How does a protein grip a surface where greasy side chains sit among charged ones? This site, on an excisionase family DNA-binding protein from Geodermatophilaceae, mixes leucines and aromatic rings with arginines and acidic residues across helices and loops. A binder has to cover the former without stranding the latter away from water.

The target sequence: MTTRATQGPDVGRSPLLTVAQAGEYLGTGERFIRRLITERRIAYVKVGKYVRLERSTLDTFVDAGRVHSQR

The starting binder, a nanobody: EVQLVESGGGTVQPGGSLRLSCEVSGTGFGIRRMGWDRQAPGKQRELVATILAGGSITYADSVKGRFAISRDKDKNTVYLEMNNLKPEDTAVYYCDVDVIDLDRMRVIHSWGQGTQVTVSS

A model of the two together, with the target as the first chain:
């Protein structure tokens, strides 16, 4: 039995977001999220029929794509 | 292409207040993160405050309780209300943003030219 600590190292503690919620989270809107899914640029999970995205996966997408543009 | 316009800097006495504004303009992007950095003469640039698209806010310890970040999503503008200003807050303040290029699916980090804040008696 694990202790009362609820943050296990190997399971996602990230909320599962709907496509709409993911779009709001990134600031892009849900059309962009659907495009990421269609183009296989982001992992998702299924809960029954429904597509969900882990917040940690969205964070990884942001971090992996970062480009600095200031001169 | 993303453009940033900062305003609101100036000179105030200790204990005074200022409000910085940064308007983000351009097309074809979503705004993931808006924030403020500062750089005092001879010092490294440091994070002051950040607000994410989802509303999550982070402050540097040195400004907690004195500064407040907010945004107006309709105007793509971020504000920094600075209260109880101290001489050590003297710095150039930079608006910085992470935007997502909707066509290229890339995150772009951009920052402005900065606005001077001076706190002196």
């Amino acid at each position: 039995m694990t202790t009362r600590a609820t943050q296990g190292p190997d399971v996602g503690r990230s909320p599962l977001l709907t496509v709409a919620q993911a779009g709001e989270y990134l600031g892009t809107g849900e059309r962009f999220i659907r495009r990421l899914i269609t183009e296989r640029r982001i992992a998702y999970v299924k809960v029954g029929k429904y597509v969900r995205l882990e917040r940690s996966t969205l964070d990884t997408f942001v971090d992996a794509g970062r480009v600095h543009s200031q001169r | 292409e993303v453009q940033l316009v900062e305003s609101g800097g100036g000179t105030v006495q200790p204990g005074g207040s200022l409000r910085l504004s940064c308007e983000v303009s351009g097309t074809g992007f979503g705004i993931r993160r808006m924030g403020w950095d500062r750089q005092a003469p001879g010092k490294q640039r440091e994070l002051v405050a950040t607000i994410l698209a989802g509303g999550s806010i982070t402050y540097a310890d040195s400004v907690k309780g004195r500064f407040a970040i907010s945004r107006d999503k309709d105007k793509n503008t971020v504000y920094l209300e600075m209260n109880n200003l101290k001489p050590e807050d003297t710095a150039v303040y930079y608006c910085d943003v992470d935007v997502i290029d909707l066509d290229r699916m890339r995150v772009i980090h951009s920052w402005g030219q900065g606005t001077q804040v001076t706190v002196s008696s």

Every structure and binding effect described here is predicted by computation, not measured. Numbering is sequential along each chain, with no antibody scheme. Substitutions are always in the binder, and each design is built on the baseline, the best design so far.

What happens with p.Ile100Thr and p.Val107Leu, both in the CDR3 loop? Ile100 rests against target Leu26, Thr28 and Phe32, while Val107 meets target Val62 and Arg66 and pairs its backbone with Gly65 and Val67. Predicted affinity decreases sharply, and no reliable binding arrangement emerges. Added polarity at 100 or crowding at 107 could be responsible.

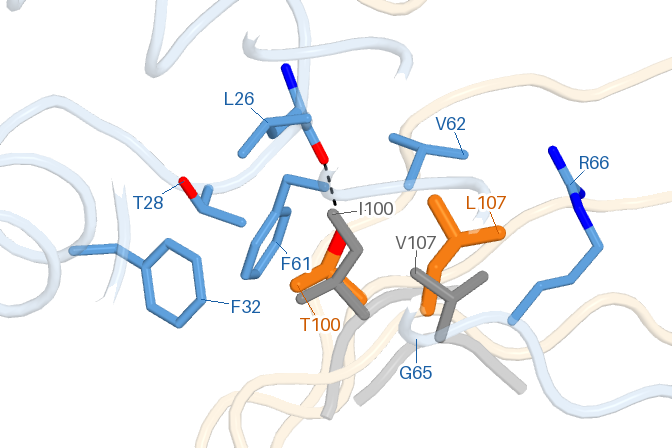
Substitutions p.Ile100Thr and p.Val107Leu near target Leu26, Phe32 and Val62, with old side chains gray, new ones orange and target residues blue. Each close-up shows one of several predicted models, with close polar atoms joined by dashes; the text counts only contacts that most of the models share.

How does p.Leu102Tyr fare? In CDR3, Leu102 touches target Thr28 and Phe32, with a backbone hydrogen bond to Arg35. The modelled interface deteriorates badly, leaving the binder's placement uncertain. The ring or its hydroxyl may be hard to accommodate.

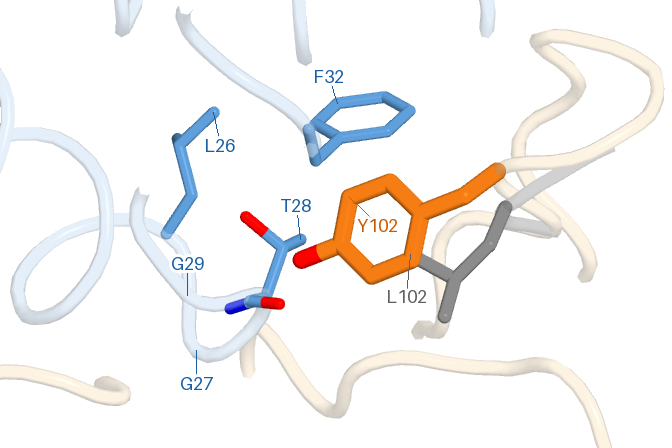
Substitution p.Leu102Tyr, overlaid on the earlier pose, near target Thr28 and Phe32.

What about p.Leu102Phe together with p.Arg32Tyr in CDR1? Leu102 has the contacts just described. Binder Arg32 hydrogen-bonds to target Tyr25, lies against Tyr25, Leu26 and Val62, and forms a salt bridge with Asp59. Predicted affinity increases, and both substitutions enter the baseline. Tyr32 keeps only the nonpolar partners, Leu26 and Val62, while Phe102 retains leucine's contacts. Binder Arg106 gains target Gly65, and binder Asp103 loses its bond to Arg35. Neither substitution can claim the credit alone, but a ring evidently fits at 102 here, casting suspicion on the earlier hydroxyl.

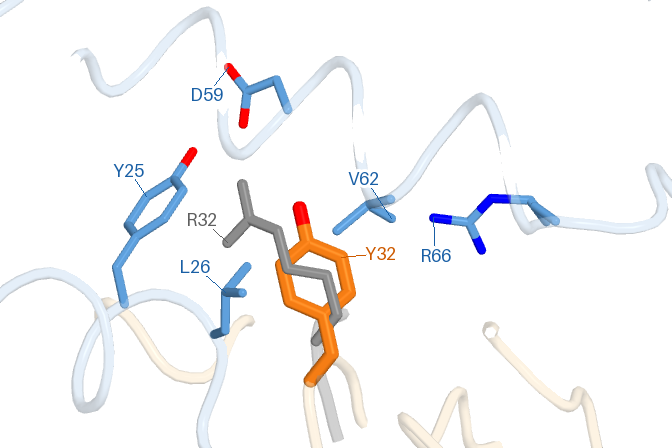
Substitution p.Arg32Tyr near target Tyr25, Leu26, Asp59 and Val62.

What follows when p.Asp98Ser and p.Asp101Asn neutralize two CDR3 charges? Asp98 forms a salt bridge with target Arg66, whereas Asp101 only grazes target Phe32. Predicted affinity decreases greatly, with no dependable complex. Losing the salt bridge is the likelier cause, though it is not isolated.

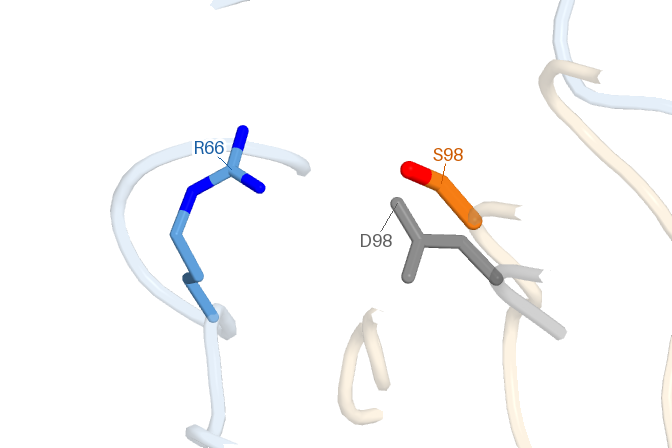
Substitution p.Asp98Ser beside target Arg66.

How does the site respond to p.Ile100Phe and p.Val107Ile? Ile100 now contacts target Leu26, Thr28, Phe32 and Phe61, and Val107 contacts Val62 and Arg66. The modelled interface deteriorates severely, and the binder finds no convincing position. Both replacements are hydrophobic but larger, which suggests limited room at one or both positions.

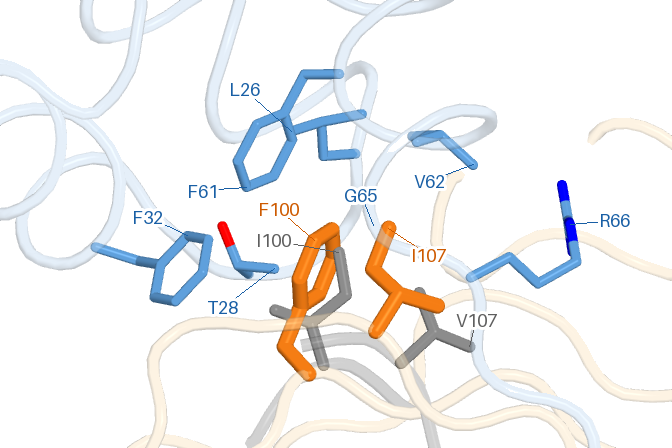
Substitutions p.Ile100Phe and p.Val107Ile near target Phe32, Phe61 and Val62.

What does p.Met105Ile do? This CDR3 methionine stretches across target Phe32, Arg35, Leu36, Glu39 and Arg41. The modelled interface improves, and Ile105 is carried forward. It keeps Phe32, Leu36 and Arg41 and trades the other two for Phe61, so a compact, branched side chain may suit this hydrophobic patch better. Elsewhere, target Gly65 passes from binder Arg106 to Val107, while binder Ile100 and Trp111 lose target Phe61 and Gln70, respectively.

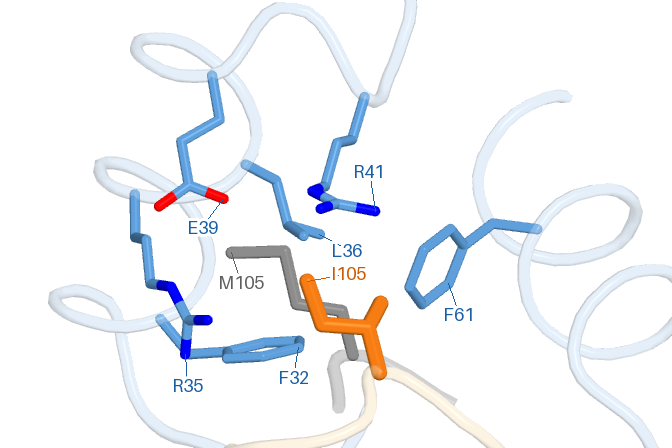
Substitution p.Met105Ile among target Phe32, Leu36, Arg41 and Phe61.

Where does p.Tyr32Gln lead? The binder's tyrosine lies against target Leu26 and Val62. There is a large decrease in predicted affinity, and no trustworthy pose. A smaller, polar amide probably covers these nonpolar residues poorly.

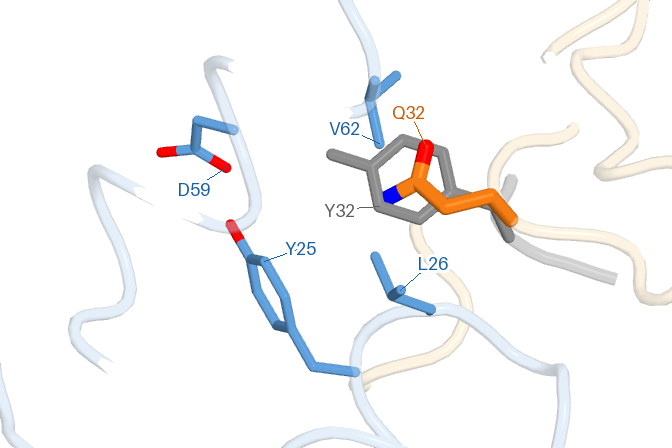
Substitution p.Tyr32Gln near target Leu26 and Val62.

What if p.Phe102Leu is paired with p.His109Asp in CDR3? Phe102 touches target Thr28 and Phe32 and bonds through its backbone to Arg35, while His109 now has no stable partner. Predicted affinity decreases. Leu102 keeps the same contacts, and binder Asp109, Asp37 and Asp96 form salt bridges with target Arg71, which also approaches the like-charged binder Arg33. The new bridges may not repay that repulsion or the lost ring.

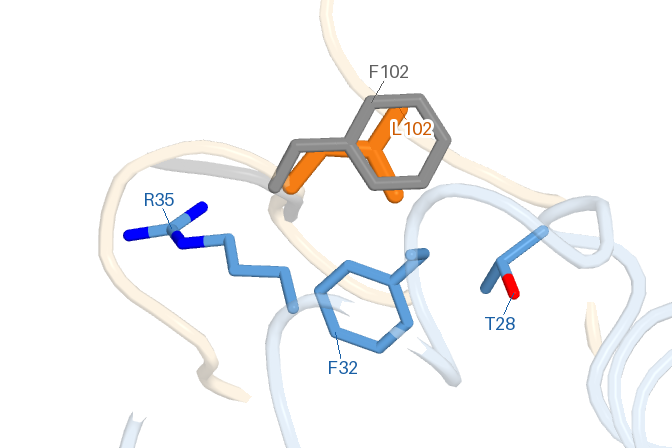
Substitution p.Phe102Leu near target Thr28, Phe32 and Arg35.

How do p.Ile31Val and p.Ile100Leu play out? Ile31, in CDR1, shares a backbone hydrogen bond with target Gly27, and Ile100 sits on target Leu26, Thr28 and Phe32. The modelled interface deteriorates markedly. Val31 only brushes the target, and Leu100 loses Phe32. Both remain hydrophobic, so shape seems to matter at one or both positions.

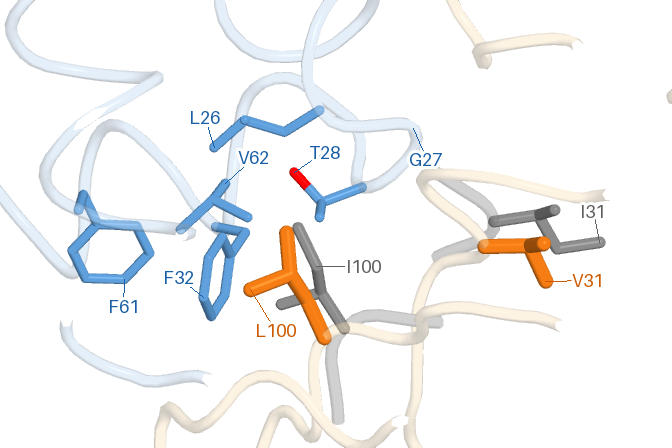
Substitutions p.Ile31Val and p.Ile100Leu near target Leu26, Gly27 and Phe32.

What comes of p.Arg106Val? This CDR3 arginine makes only glancing contact with target Gly65 and Val67. Predicted affinity increases, and Val106 joins the baseline. It settles against target Val67, and valine's preference for extended backbones may also support the pairing made by its neighbour, Val107.

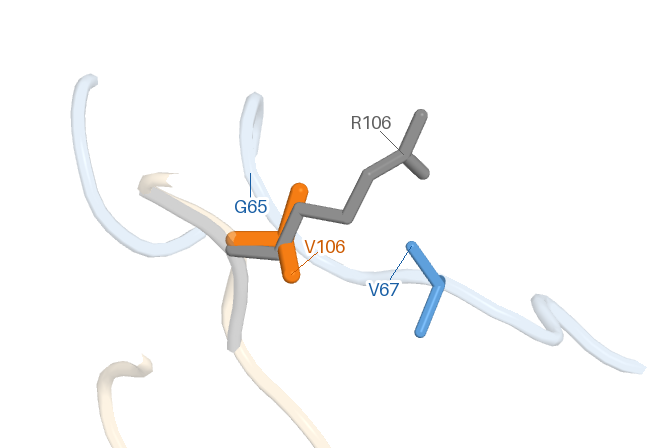
Substitution p.Arg106Val beside target Gly65 and Val67.

What is the effect of p.Gly54Ser in CDR2? Gly54 skims target Glu24 and Tyr25. Predicted affinity is essentially unchanged, so the baseline keeps glycine. Serine does reach Tyr25, but the contact apparently adds little.

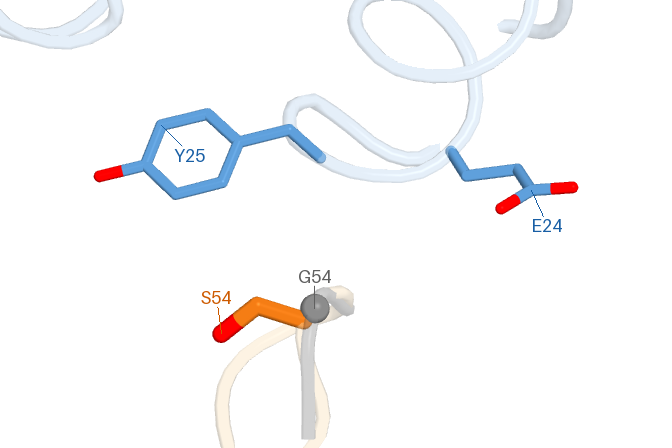
Substitution p.Gly54Ser beside target Glu24 and Tyr25.

And p.Tyr32Pro with p.Val107Ile? Tyr32 covers target Leu26 and Val62. Val107 touches target Val62, Gly65 and Arg66, with backbone bonds to Gly65 and Val67. The modelled interface deteriorates drastically, with no settled arrangement. Proline removes the aromatic ring and constrains the loop, while isoleucine may crowd the backbone pairing. Either could explain the result.

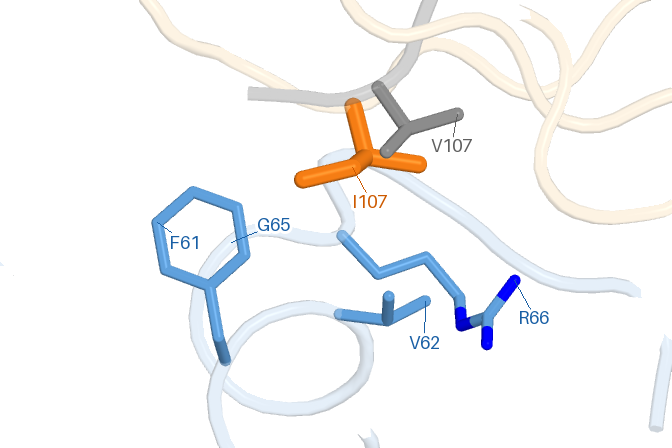
Substitution p.Val107Ile near target Val62, Gly65 and Arg66.

How does p.Gly54Ala compare with the baseline? Again, the glycine scarcely meets target Glu24 and Tyr25. The modelled interface holds about level, and alanine is not kept. It contacts Tyr25, and binder Trp111 picks up target Arg71. Position 54 seems indifferent among these small residues.

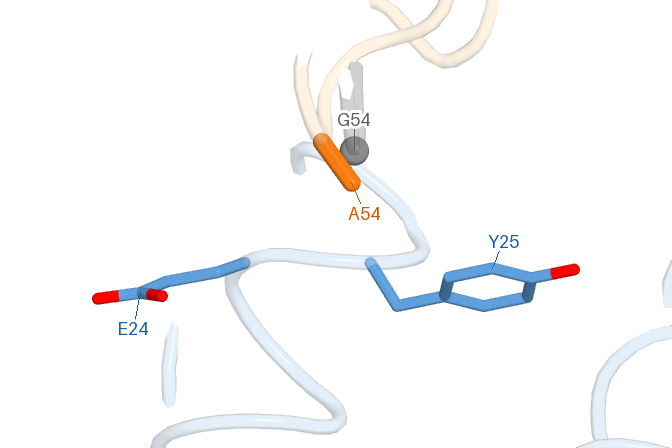
Substitution p.Gly54Ala beside target Glu24 and Tyr25.

What does p.Tyr32Asp bring? The tyrosine's partners are still target Leu26 and Val62. Predicted affinity decreases steeply, and the binder cannot be placed reliably. A short carboxylate probably suits this nonpolar surface poorly and may also repel target Asp59.

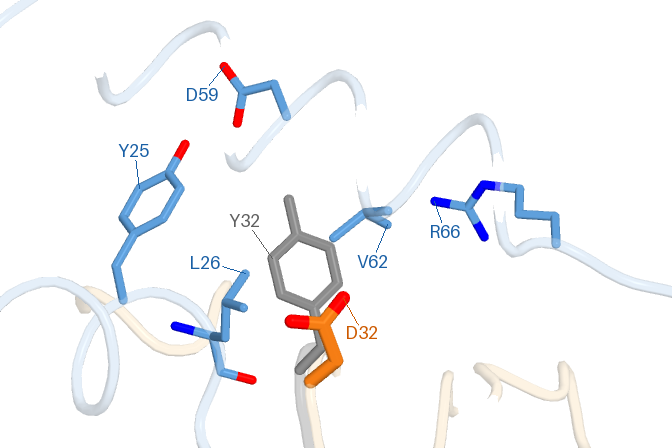
Substitution p.Tyr32Asp, overlaid on the earlier pose, near target Leu26, Asp59 and Val62.

What about p.Tyr32Phe alongside p.Val106Arg? Tyr32 leans on target Leu26 and Val62, and Val106 on target Val67. The modelled interface deteriorates greatly. Both new residues keep those partners, so the contacts do not explain it. Arg106 undoes an earlier gain, and the tyrosine hydroxyl may matter too.

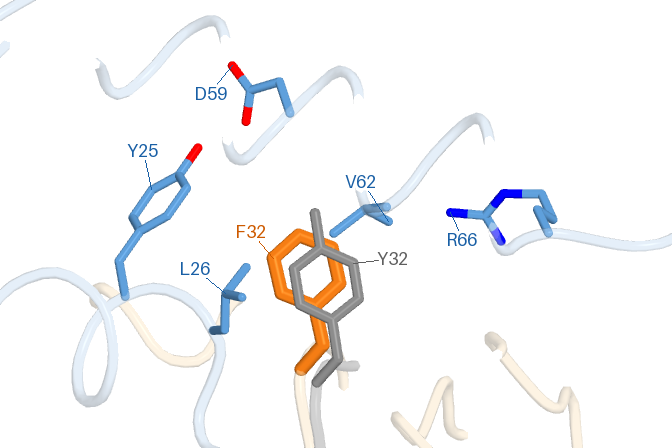
Substitution p.Tyr32Phe near target Leu26, Asp59 and Val62.

What happens in CDR1 with p.Gly30Val? Gly30 lies at the fringe of target Gly27 and Thr28. Predicted affinity decreases heavily, and no credible complex forms. The loop may need glycine's small size or its unusual backbone angles.

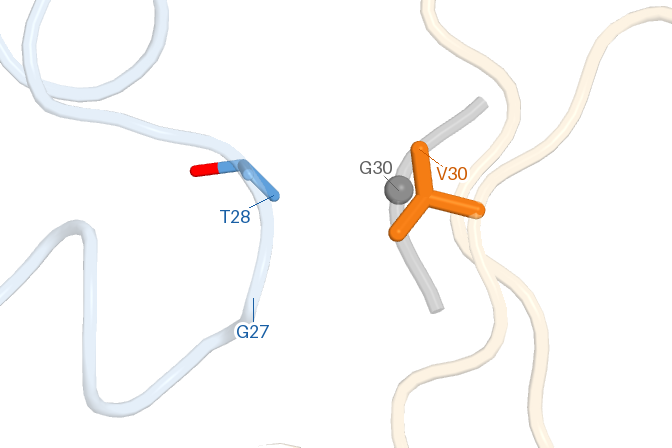
Substitution p.Gly30Val beside target Gly27 and Thr28.

How do p.Ile31Thr and p.Asp98Asn fare? Ile31 bonds to the backbone of target Gly27, and Asp98 pairs with target Arg66. A large decrease in predicted affinity follows. Thr31 preserves the backbone bond, but Asn98 hardly reaches Arg66. This again points to the salt bridge, although a polar residue at 31 may contribute.

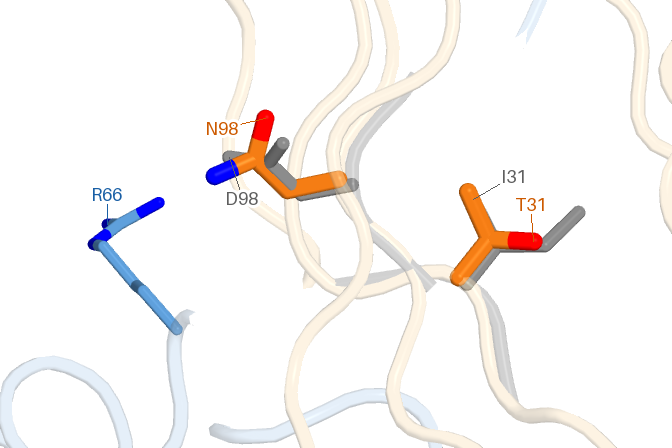
Substitutions p.Ile31Thr and p.Asp98Asn, with target Arg66.

Where does p.Ala53Val take the design? In CDR2, Ala53 lightly touches the target from Glu24 through Gly27. The modelled interface deteriorates sharply. Val53 grazes only Glu24 and Gly27, while binder Trp111 gains target Ser69 and Arg71. The added bulk may shift the binder, but the contacts give no clear cause.

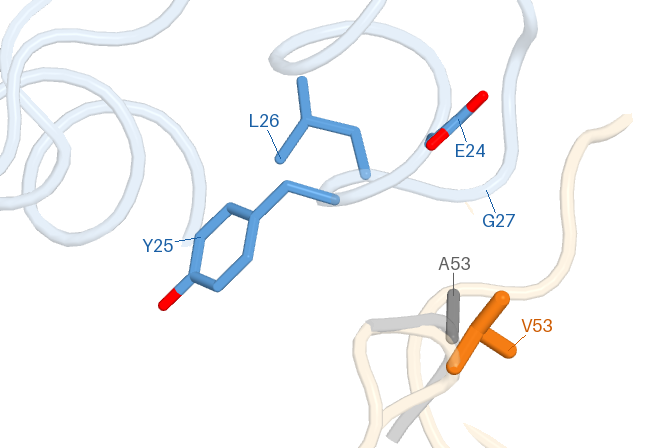
Substitution p.Ala53Val near target Glu24, Tyr25, Leu26 and Gly27.

What results from p.Asp98Glu with p.His109Arg? Asp98 holds the salt bridge to target Arg66, and His109 lacks a steady contact. Predicted affinity increases, and both substitutions are kept. Glu98 maintains the bridge, while Arg109 just brushes target Ser69 and Gln70. The longer acid may reach its partner more comfortably, though the two effects cannot be separated.

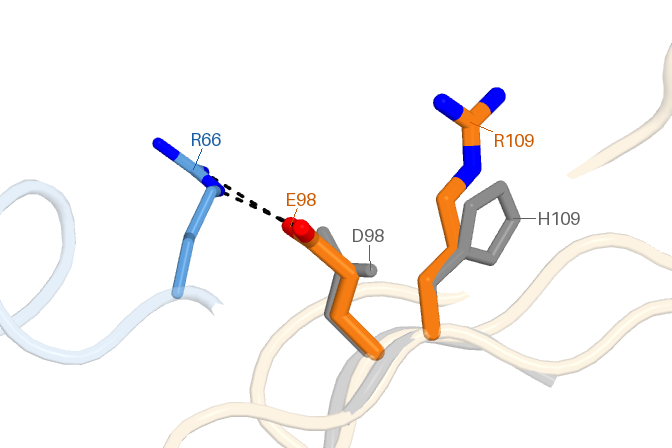
Substitutions p.Asp98Glu and p.His109Arg, with target Arg66.

That design is the best overall, carrying p.Arg32Tyr, p.Asp98Glu, p.Leu102Phe, p.Met105Ile, p.Arg106Val and p.His109Arg. Its predicted affinity is far above that of the start, and its interface is modelled with confidence.

Its sequence: EVQLVESGGGTVQPGGSLRLSCEVSGTGFGIYRMGWDRQAPGKQRELVATILAGGSITYADSVKGRFAISRDKDKNTVYLEMNNLKPEDTAVYYCDVEVIDFDRIVVIRSWGQGTQVTVSS

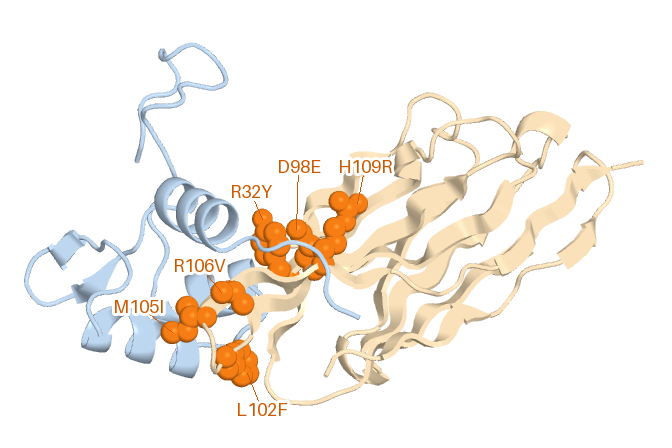
The final complex, with the target pale blue, the binder pale orange and side chains that differ from the start as orange spheres.

The predictions favor a binder whose CDR3 fits closely around target Phe32, with isoleucines at 100 and 105 and phenylalanine at 102. Valines at binder 106 and 107 suit the target stretch from Gly65 to Val67, where the backbones pair. In CDR1, Tyr32 covers target Leu26 and Val62, and the Ile31 backbone bonds to target Gly27. An acid at binder 98 answers target Arg66, and the best version is glutamate accompanied by Arg109.

The predictions disfavor glutamine or aspartate at binder 32, tyrosine at 102, and valine at 30 or 53. On the less direct evidence of paired substitutions, they also argue against neutralizing 98 or reshaping 31, 100 or 107. Extra contacts at the margins, such as those to target Tyr25 or Arg71, are no guarantee of higher predicted affinity.